Reading side-chain swaps in a minibinder for a peptidase C39-like protein

The target, a peptidase C39-like domain-containing protein: MFAKATILISALLSATLAYPLFKQCDSAWGNNQLGTSSVTICKAGCLMSSMSMIINDCHKTIDGKASNPGTLNAWLRGHGGYVSGDLFVWGSVAPFGLSFVGFSSNDADIKNHFNQGHAVILNVNKGGHYVLMTGHSSSGYNAEVVKAGIYKRPAGCSSVLATVQSEAFLE

The starting binder, 69 residues long: QFDLSAFGMTEEETDEWIDFLEKNPDKVDEEVEKFADEIKKREGRAFAQQAYDALEELRAYLRAKREAQ

Predicted complex (target, then binder):
């Protein structure tokens, strides 16, 4: 092991938590039907899965259970979280204290929101994928960002949105 | 002014649609859903999510306009 991160380890210990890492294709939920459509969470649930991590980080429960892609997906079905079967409704998660601010495609604006502690979901790969923003460098992001969806978080969310080595985004 | 040309609407069609939605606020959610569903059937889910995301600002605008009245 190289000691390249020694100084960062000290700084990261004071900001101790990263978002939970929920894999979209985890056997616990990956084969579940996404919304009411014919596809699964594994195949098409990247946006919803990113949202479940945000909710979990803020210690909000879903029907008395921890937030994860499985529990959030089931809740969204019954609470207007989807249109056309599997298209995520950004405002539907307000009951968890997450206030949807809107979209931004301006790099500086997105970074400002992130630095204020807002939760940011990035649309990448020419619009084909969504990932949770966990950091940025002064030179930008690891992927070409089309736009971002932004939420103000409630009090009590635990993670500092810090970049851990090699990953600035969670899927 | 909203631009929906990427989703197959002319400027005139967009203006007429928005005027209809402003005059029929109880139909806004239904009409936005129908639009997204048509795009999904024609172009697929990924493009439909982008279409729906682009319409989120329109829904917010129409909601704010109703509340101001």
């Amino acid at each position: 092991m190289f000691a390249k991160a020694t100084i960062l380890i000290s700084a990261l210990l004071s900001a101790t938590l990263a978002y939970p890492l929920f894999k979209q294709c985890d056997s616990a939920w990956g084969n579940n039907q996404l919304g009411t459509s014919s596809v699964t969470i594994c195949k098409a649930g990247c946006l919803m899965s990113s949202m479940s991590m945000i909710i979990n980080d803020c210690h909000k429960t879903i029907d008395g259970k921890a937030s994860n892609p499985g529990t959030l997906n089931a809740w969204l079905r019954g609470h207007g979280g989807y249109v056309s079967g599997d298209l995520f409704v950004w405002g539907s998660v307000a009951p968890f204290g997450l206030s949807f601010v809107g979209f931004s495609s301006n790099d500086a604006d997105i970074k400002n929101h992130f630095n204020q502690g807002h939760a940011v979901i990035l649309n990448v790969n020419k619009g084909g994928h969504y990932v949770l923003m966990t950091g940025h460098s002064s030179s930008g992001y690891n992927a070409e960002v089309v736009k971002a969806g932004i939420y103000k978080r409630p009090a009590g969310c635990s993670s500092v949105l810090a970049t851990v080595q090699s990953e600035a985004f969670l899927e | 002014q909203f631009d929906l040309s990427a989703f197959g609407m002319t400027e005139e069609e967009t203006d007429e649609w928005i005027d209809f939605l402003e005059k029929n606020p109880d139909k806004v959610d239904e009409e936005v859903e129908k639009f997204a569903d048509e795009i999904k059937k024609r172009e697929g889910r990924a493009f439909a999510q982008q279409a729906y995301d682009a319409l989120e600002e329109l829904r917010a605008y129409l909601r704010a306009k109703r509340e101001a009245q």

The binder's second and third helices face a target loop running from Val83 to Trp90, along with helical Leu47 and strand residues such as Phe103 and Tyr130. All structures and binding outcomes here are computed predictions, with nothing measured. Each design is compared with the parent, the best design up to that point, and swaps always refer to the binder.

1. Binder Ala6, in a loop, has no steady target contact, while Asp37 in helix 2 hydrogen-bonds to target Ser84. Does A6S + D37E leave predicted binding better or worse? Neither; it looks about equal. Ser6 makes no steady contact either, and Glu37 keeps the bond, so the longer acid seems to do the same job. The parent stays.

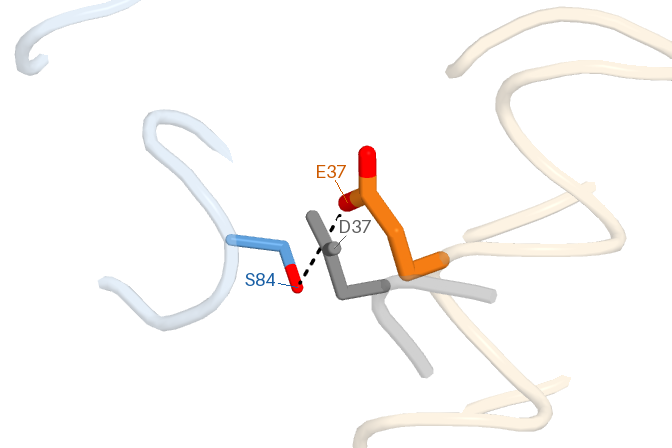
D37E beside target Ser84, with the old side chain in gray, the new one in orange and target residues in blue. Throughout, dashed lines are the polar contacts of just the one model drawn; the discussion ignores those that don't recur across predictions.

2. Binder Gln49, in helix 3, rests against target Leu47, Leu87 and Tyr130 and hydrogen-bonds to the Phe88 backbone. In what direction, if any, does Q49V move predicted binding? Downward. The binder no longer settles into a reliable modelled position. Valine is shorter and has no amide, so it probably forfeits both reach and the bond. Gln49 stays.

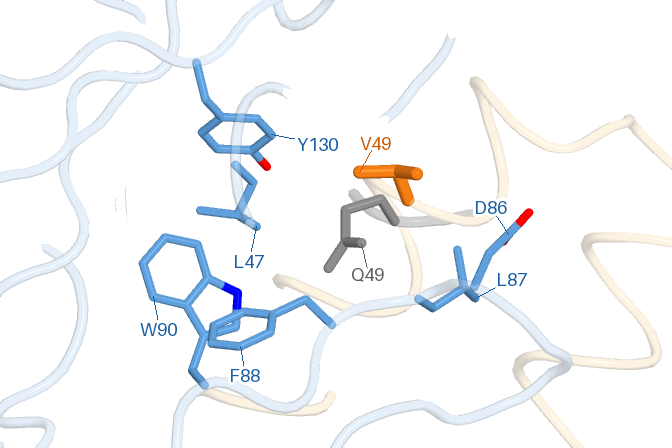
Q49V among target Leu47, Leu87, Phe88 and Tyr130.

3. Binder Lys40, in helix 2, forms a salt bridge with target Asp86 and a hydrogen bond to the Ser84 backbone. Is K40S a predicted gain, loss or wash? A loss. Again the binder's placement is uncertain. Short, uncharged serine is unlikely to replace either link, and Lys40 is retained.

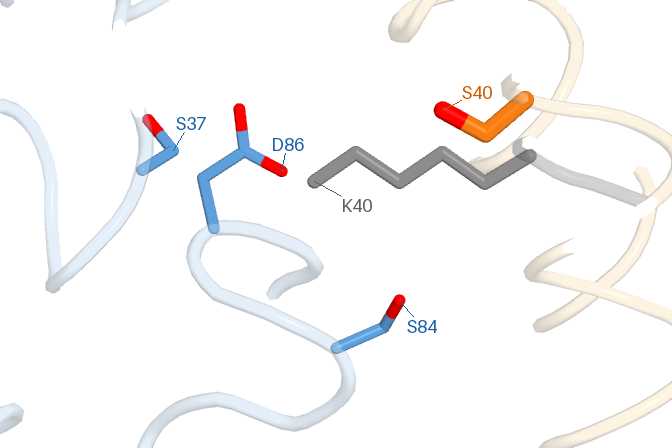
K40S near target Ser84 and Asp86.

4. In helix 3, binder Tyr52 lies against target Val83 and Val89. Binder Asp53 touches Trp90 and Phe103 and hydrogen-bonds to Trp90 and Tyr130. How does Y52V + D53M alter predicted recognition of the target? It improves greatly. Val52 contacts Val83 and Leu87, and Met53 contacts Trp90, Phe103 and Lys147. In helix 2, Glu33 and Lys40 add bonds to target Ser84, and Ala36 meets Val83. Methionine may suit the aromatic patch better than a charge, and valine may let the helices sit closer, but neither swap is tested alone. This design becomes the parent.

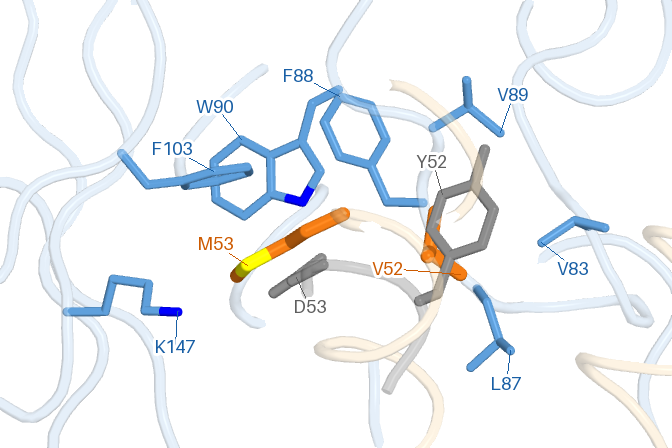
Y52V + D53M with target Val83, Leu87, Val89, Trp90, Phe103 and Lys147.

5. Binder Ala46, in helix 3, only grazes target Gly127 and Gly128. For predicted binding, is A46S an upgrade or a downgrade? Neither; it is a sideways move. Ser46 hydrogen-bonds to the Gly127 backbone, but a bond at the rim may do little more than replace one to water. The swap is not kept.

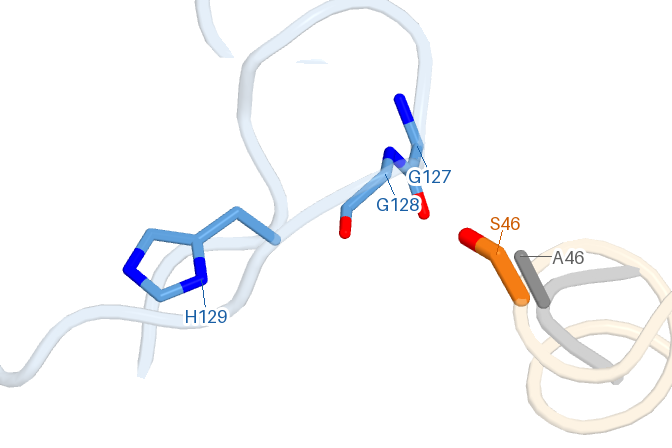
A46S next to target Gly127 and Gly128.

6. Binder Ala36, in helix 2, sits against target Val83. How would predicted binding shift with A36Q? It would weaken sharply. Gln36 reaches Leu87 as well as Val83, but binder Glu33 loses its hold on Val83 and Ser84, and Lys40 loses one bond to Ser84. The larger side chain probably pushes the helix off the loop. Ala36 stays.

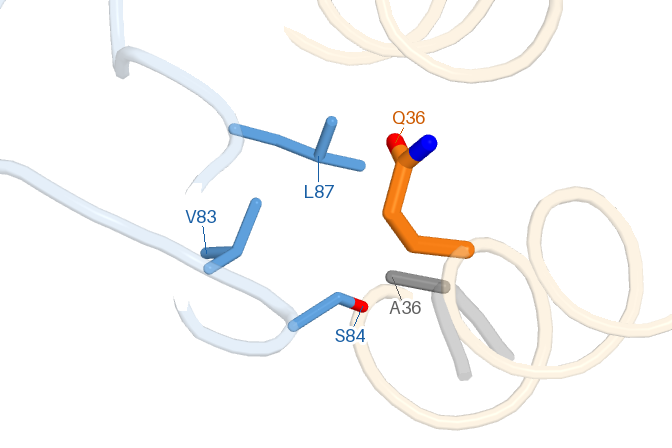
A36Q facing target Val83, Ser84 and Leu87.

7. Binder Glu33, in helix 2, touches target Val83 and bonds to the Ser84 backbone. Binder Gln49 bonds to the Phe88 backbone amid Leu47, Leu87 and Tyr130. Does E33M + Q49N leave predicted binding better or worse? Far worse. Both new residues merely brush the target, both bonds vanish, and Ala36 leaves Val83. Asparagine may be too short to place its amide, which would fit the Q49V result, though Met33 could share the blame. The parent stands.

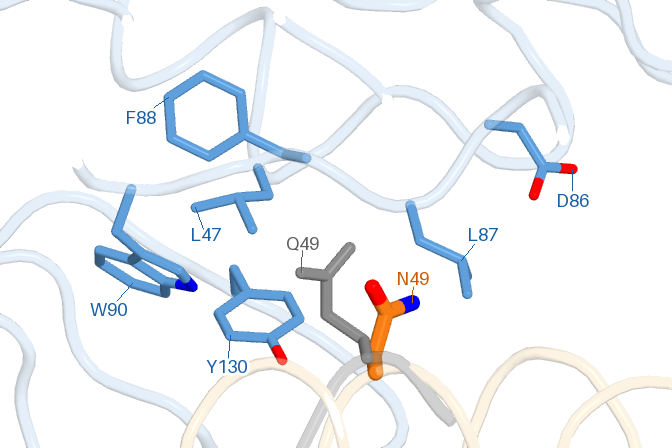
Q49N among target Leu47, Leu87, Phe88 and Tyr130.

8. Binder Glu56, in helix 3, lies against target Val89 and Trp90 and bonds to the backbone of Trp90 and Gly91, while Glu33 holds Val83 and Ser84. Which way, if any, does E33K + E56M move predicted binding? Steeply downward. Lys33 hardly reaches Val83, Met56 keeps only Val89, and Lys40 drops a bond to Ser84. Losing hydrogen bonds at both ends of the loop is a plausible cause. Neither swap is kept.

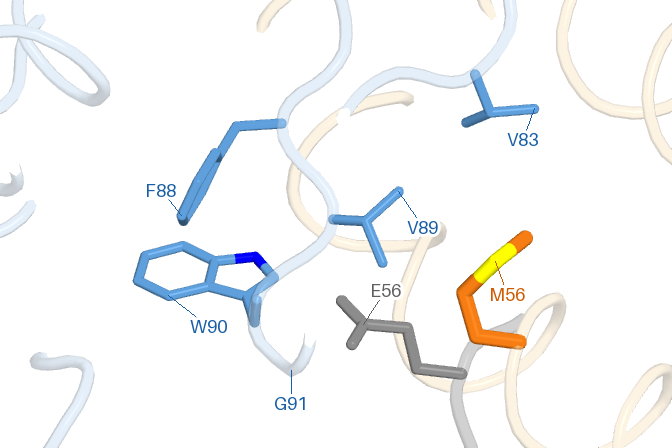
E56M near target Val89, Trp90 and Gly91.

9. Binder Met53 touches target Trp90, Phe103 and Lys147, and Glu33 again starts on Val83 and Ser84. Is E33K + M53L a predicted gain, loss or wash? A wash. Lys33 has little contact, while Leu53 meets Phe100 and Phe103. Binder Gln49 and Val52 pick up Trp90, and Val52 also gains Val89. Either both swaps are tolerated or the new packing offsets a cost at 33. The parent is unchanged.

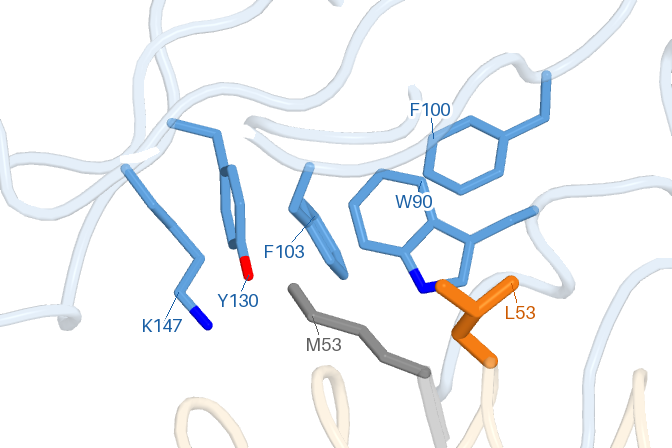
M53L with target Trp90, Phe100, Phe103 and Lys147.

10. Binder Glu33 bonds to the target backbone at Ser84, and Glu56 at Trp90 and Gly91. How does E33Y + E56D alter predicted recognition? It worsens markedly. Tyr33 lies on Val83 and Ser84 without the bond, Asp56 keeps only its bond to Trp90, and Ala36 loses Val83. A bulky ring may displace helix 2 while the shorter acid gives up packing, but the effects cannot be separated. Both swaps are dropped.

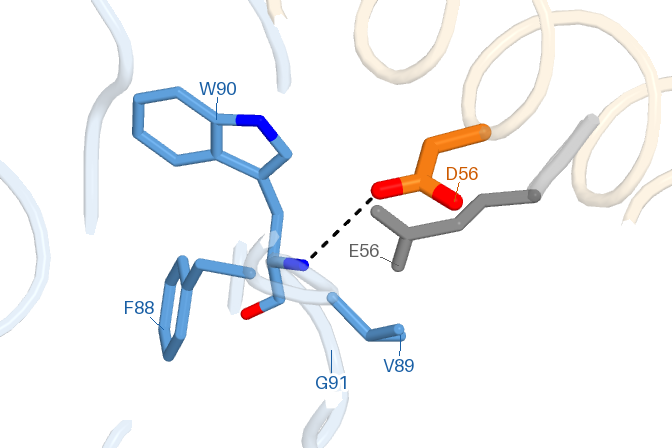
E56D beside target Val89, Trp90 and Gly91.

11. Binder Ala36 touches target Val83, and Glu56 holds the stretch from Val89 to Gly91. Is A36L + E56D a predicted upgrade or downgrade? A downgrade. Leu36 contacts Val83 and Leu87, while Asp56 only skims Val89 and Trp90. Crowding at 36 would fit the A36Q result, although the loosened contact at 56 could also be responsible. The parent stays.

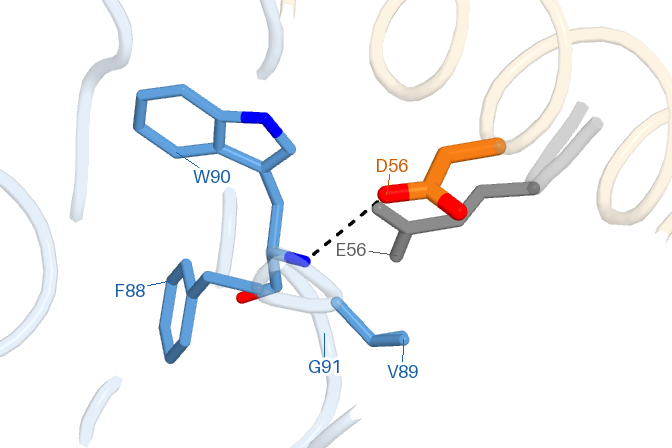
E56D with target Phe88, Val89, Trp90 and Gly91.

12. Binder Glu56 still rests on target Val89 and Trp90, with backbone bonds to Trp90 and Gly91. How would predicted binding shift with E56T? It would strengthen. Thr56 gives up those contacts and nestles against Phe100 and Phe103. Binder Gln50 gains a bond to target Asn123, while Val52 leaves Val83. A compact, uncharged side chain with a methyl group seems to suit these rings, perhaps letting helix 3 settle toward the strands. This design becomes the parent.

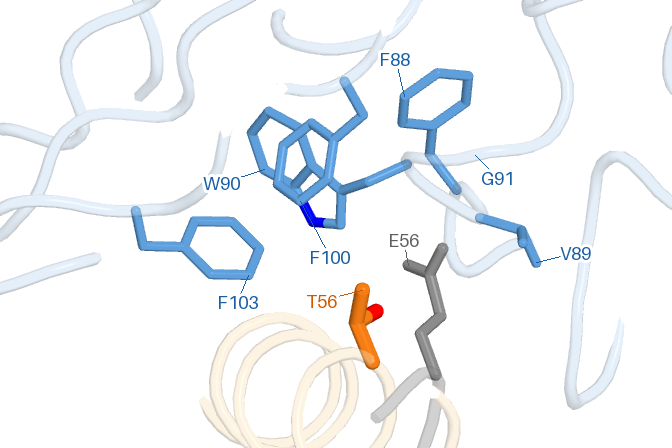
E56T with target Val89, Trp90, Gly91, Phe100 and Phe103.

13. Binder Ala60, farther along helix 3, makes no lasting target contact. Does A60G leave predicted binding better or worse? Neither; it is about level. Gly60 makes none either. Glycine tends to destabilise helices, but no clear cost shows here. Ala60 stays.

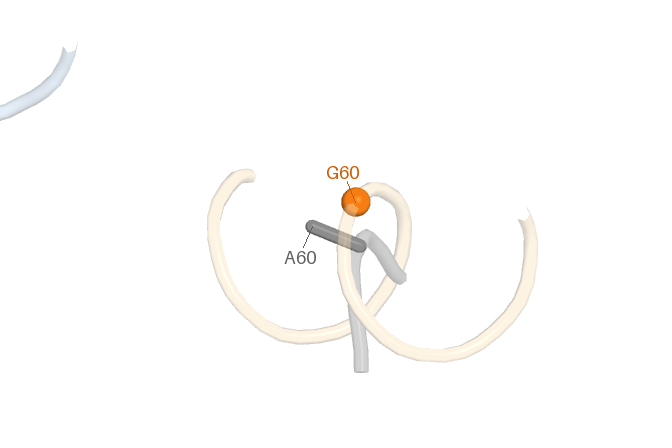
A60G, with no target residue near enough to draw.

14. Binder Arg63, also in helix 3, has no steady partner on the target. In what direction, if any, does R63E move predicted binding? It stays about where it was. Glu63 finds no partner either, so the reversed charge is probably too remote to matter. Arg63 is retained.

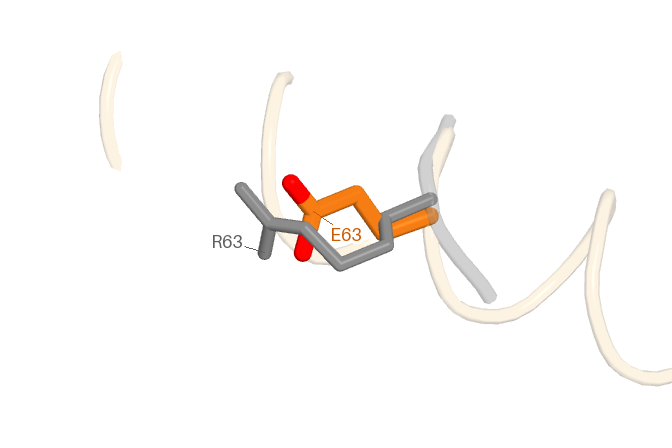
R63E, with no target residue within drawing range.

15. Binder Glu57, in helix 3, touches target Phe103, and Glu33 holds Val83 and Ser84. Is E33V + E57W a predicted gain, loss or wash? A large loss. Trp57 still touches just Phe103, and Val33 keeps Val83 without the bond. Binder Ala36 loses Val83, Lys40 a bond to Ser84, and Met53 its contact with Asn123. Both helices seem to loosen, and either swap could be the cause. Neither is kept.

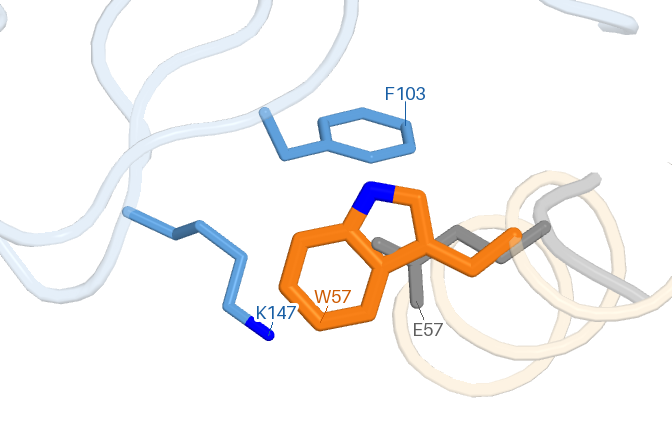
E57W near target Phe103 and Lys147.

16. Binder Gln50, in helix 3, hydrogen-bonds to target Asn123. How does Q50F alter predicted recognition? It worsens greatly. Phe50 presses against Asn123 and Val146 but cannot make the bond, and binder Met53 loses Asn123. The ring probably crowds a polar spot and leaves the target's amide without its partner. Gln50 stays.

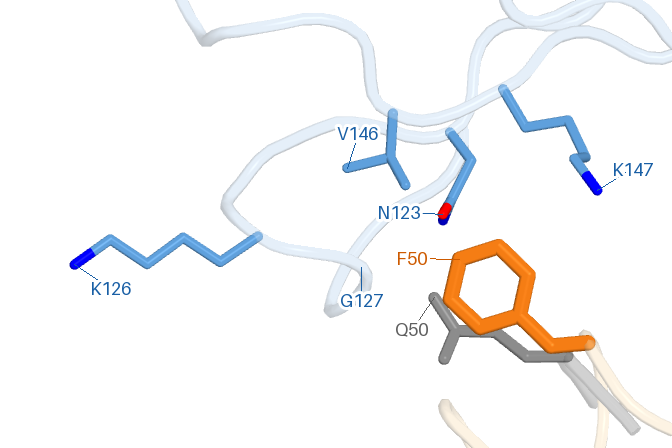
Q50F near target Asn123, Lys126, Val146 and Lys147.

17. Binder Arg59, in helix 3, forms no steady contact with the target. Is R59K a predicted upgrade or downgrade? Neither; little changes. Lys59 keeps the charge and likewise has no steady contact, which probably explains the result. The parent stays.

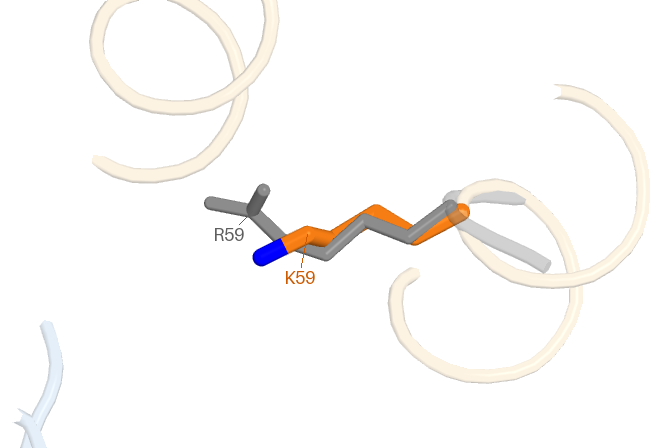
R59K, with no target residue close enough to show.

The best design overall is design 12, carrying Y52V + D53M + E56T. It has a confidently modelled interface and is predicted to bind far better than the starting binder.

Its sequence: QFDLSAFGMTEEETDEWIDFLEKNPDKVDEEVEKFADEIKKREGRAFAQQAVMALTELRAYLRAKREAQ

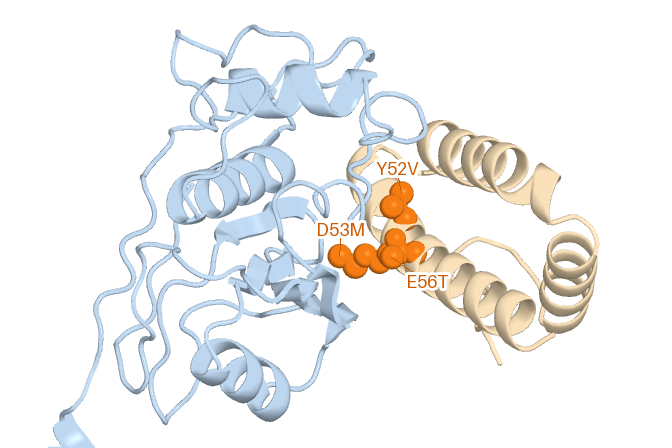
The whole final complex, with the target in pale blue, the binder in pale orange and side chains that differ from the start as orange spheres.

Along the target's Val83 to Phe88 loop, the predictions favor precise polar links and close packing. They favor long, positive Lys40 for target Ser84 and Asp86, Gln49 for the Phe88 backbone, and small Ala36 against Val83. Either acid appears to serve at binder position 37. Glu33 is the cautious choice, since most designs replacing it fare far worse, though all carry a second swap and one breaks even. Binder Arg45 also bridges to target Asp86 but is untested.

On the hydrophobic surface formed by target Leu87, Trp90, Phe100 and Phe103, the predictions favor uncharged side chains of modest bulk: Val52 and Met53 as a pair, then Thr56. Next to them, target Asn123 appears to need a hydrogen-bonding partner such as binder Gln50.

The predictions argue against shortening binder residues 40 or 49, enlarging 36, or putting an aromatic ring at 50. They show little to gain from the swaps tried at 6, 46, 59, 60 and 63. An added contact is no guarantee of better predicted binding, especially when it costs neighbouring residues their hydrogen bonds.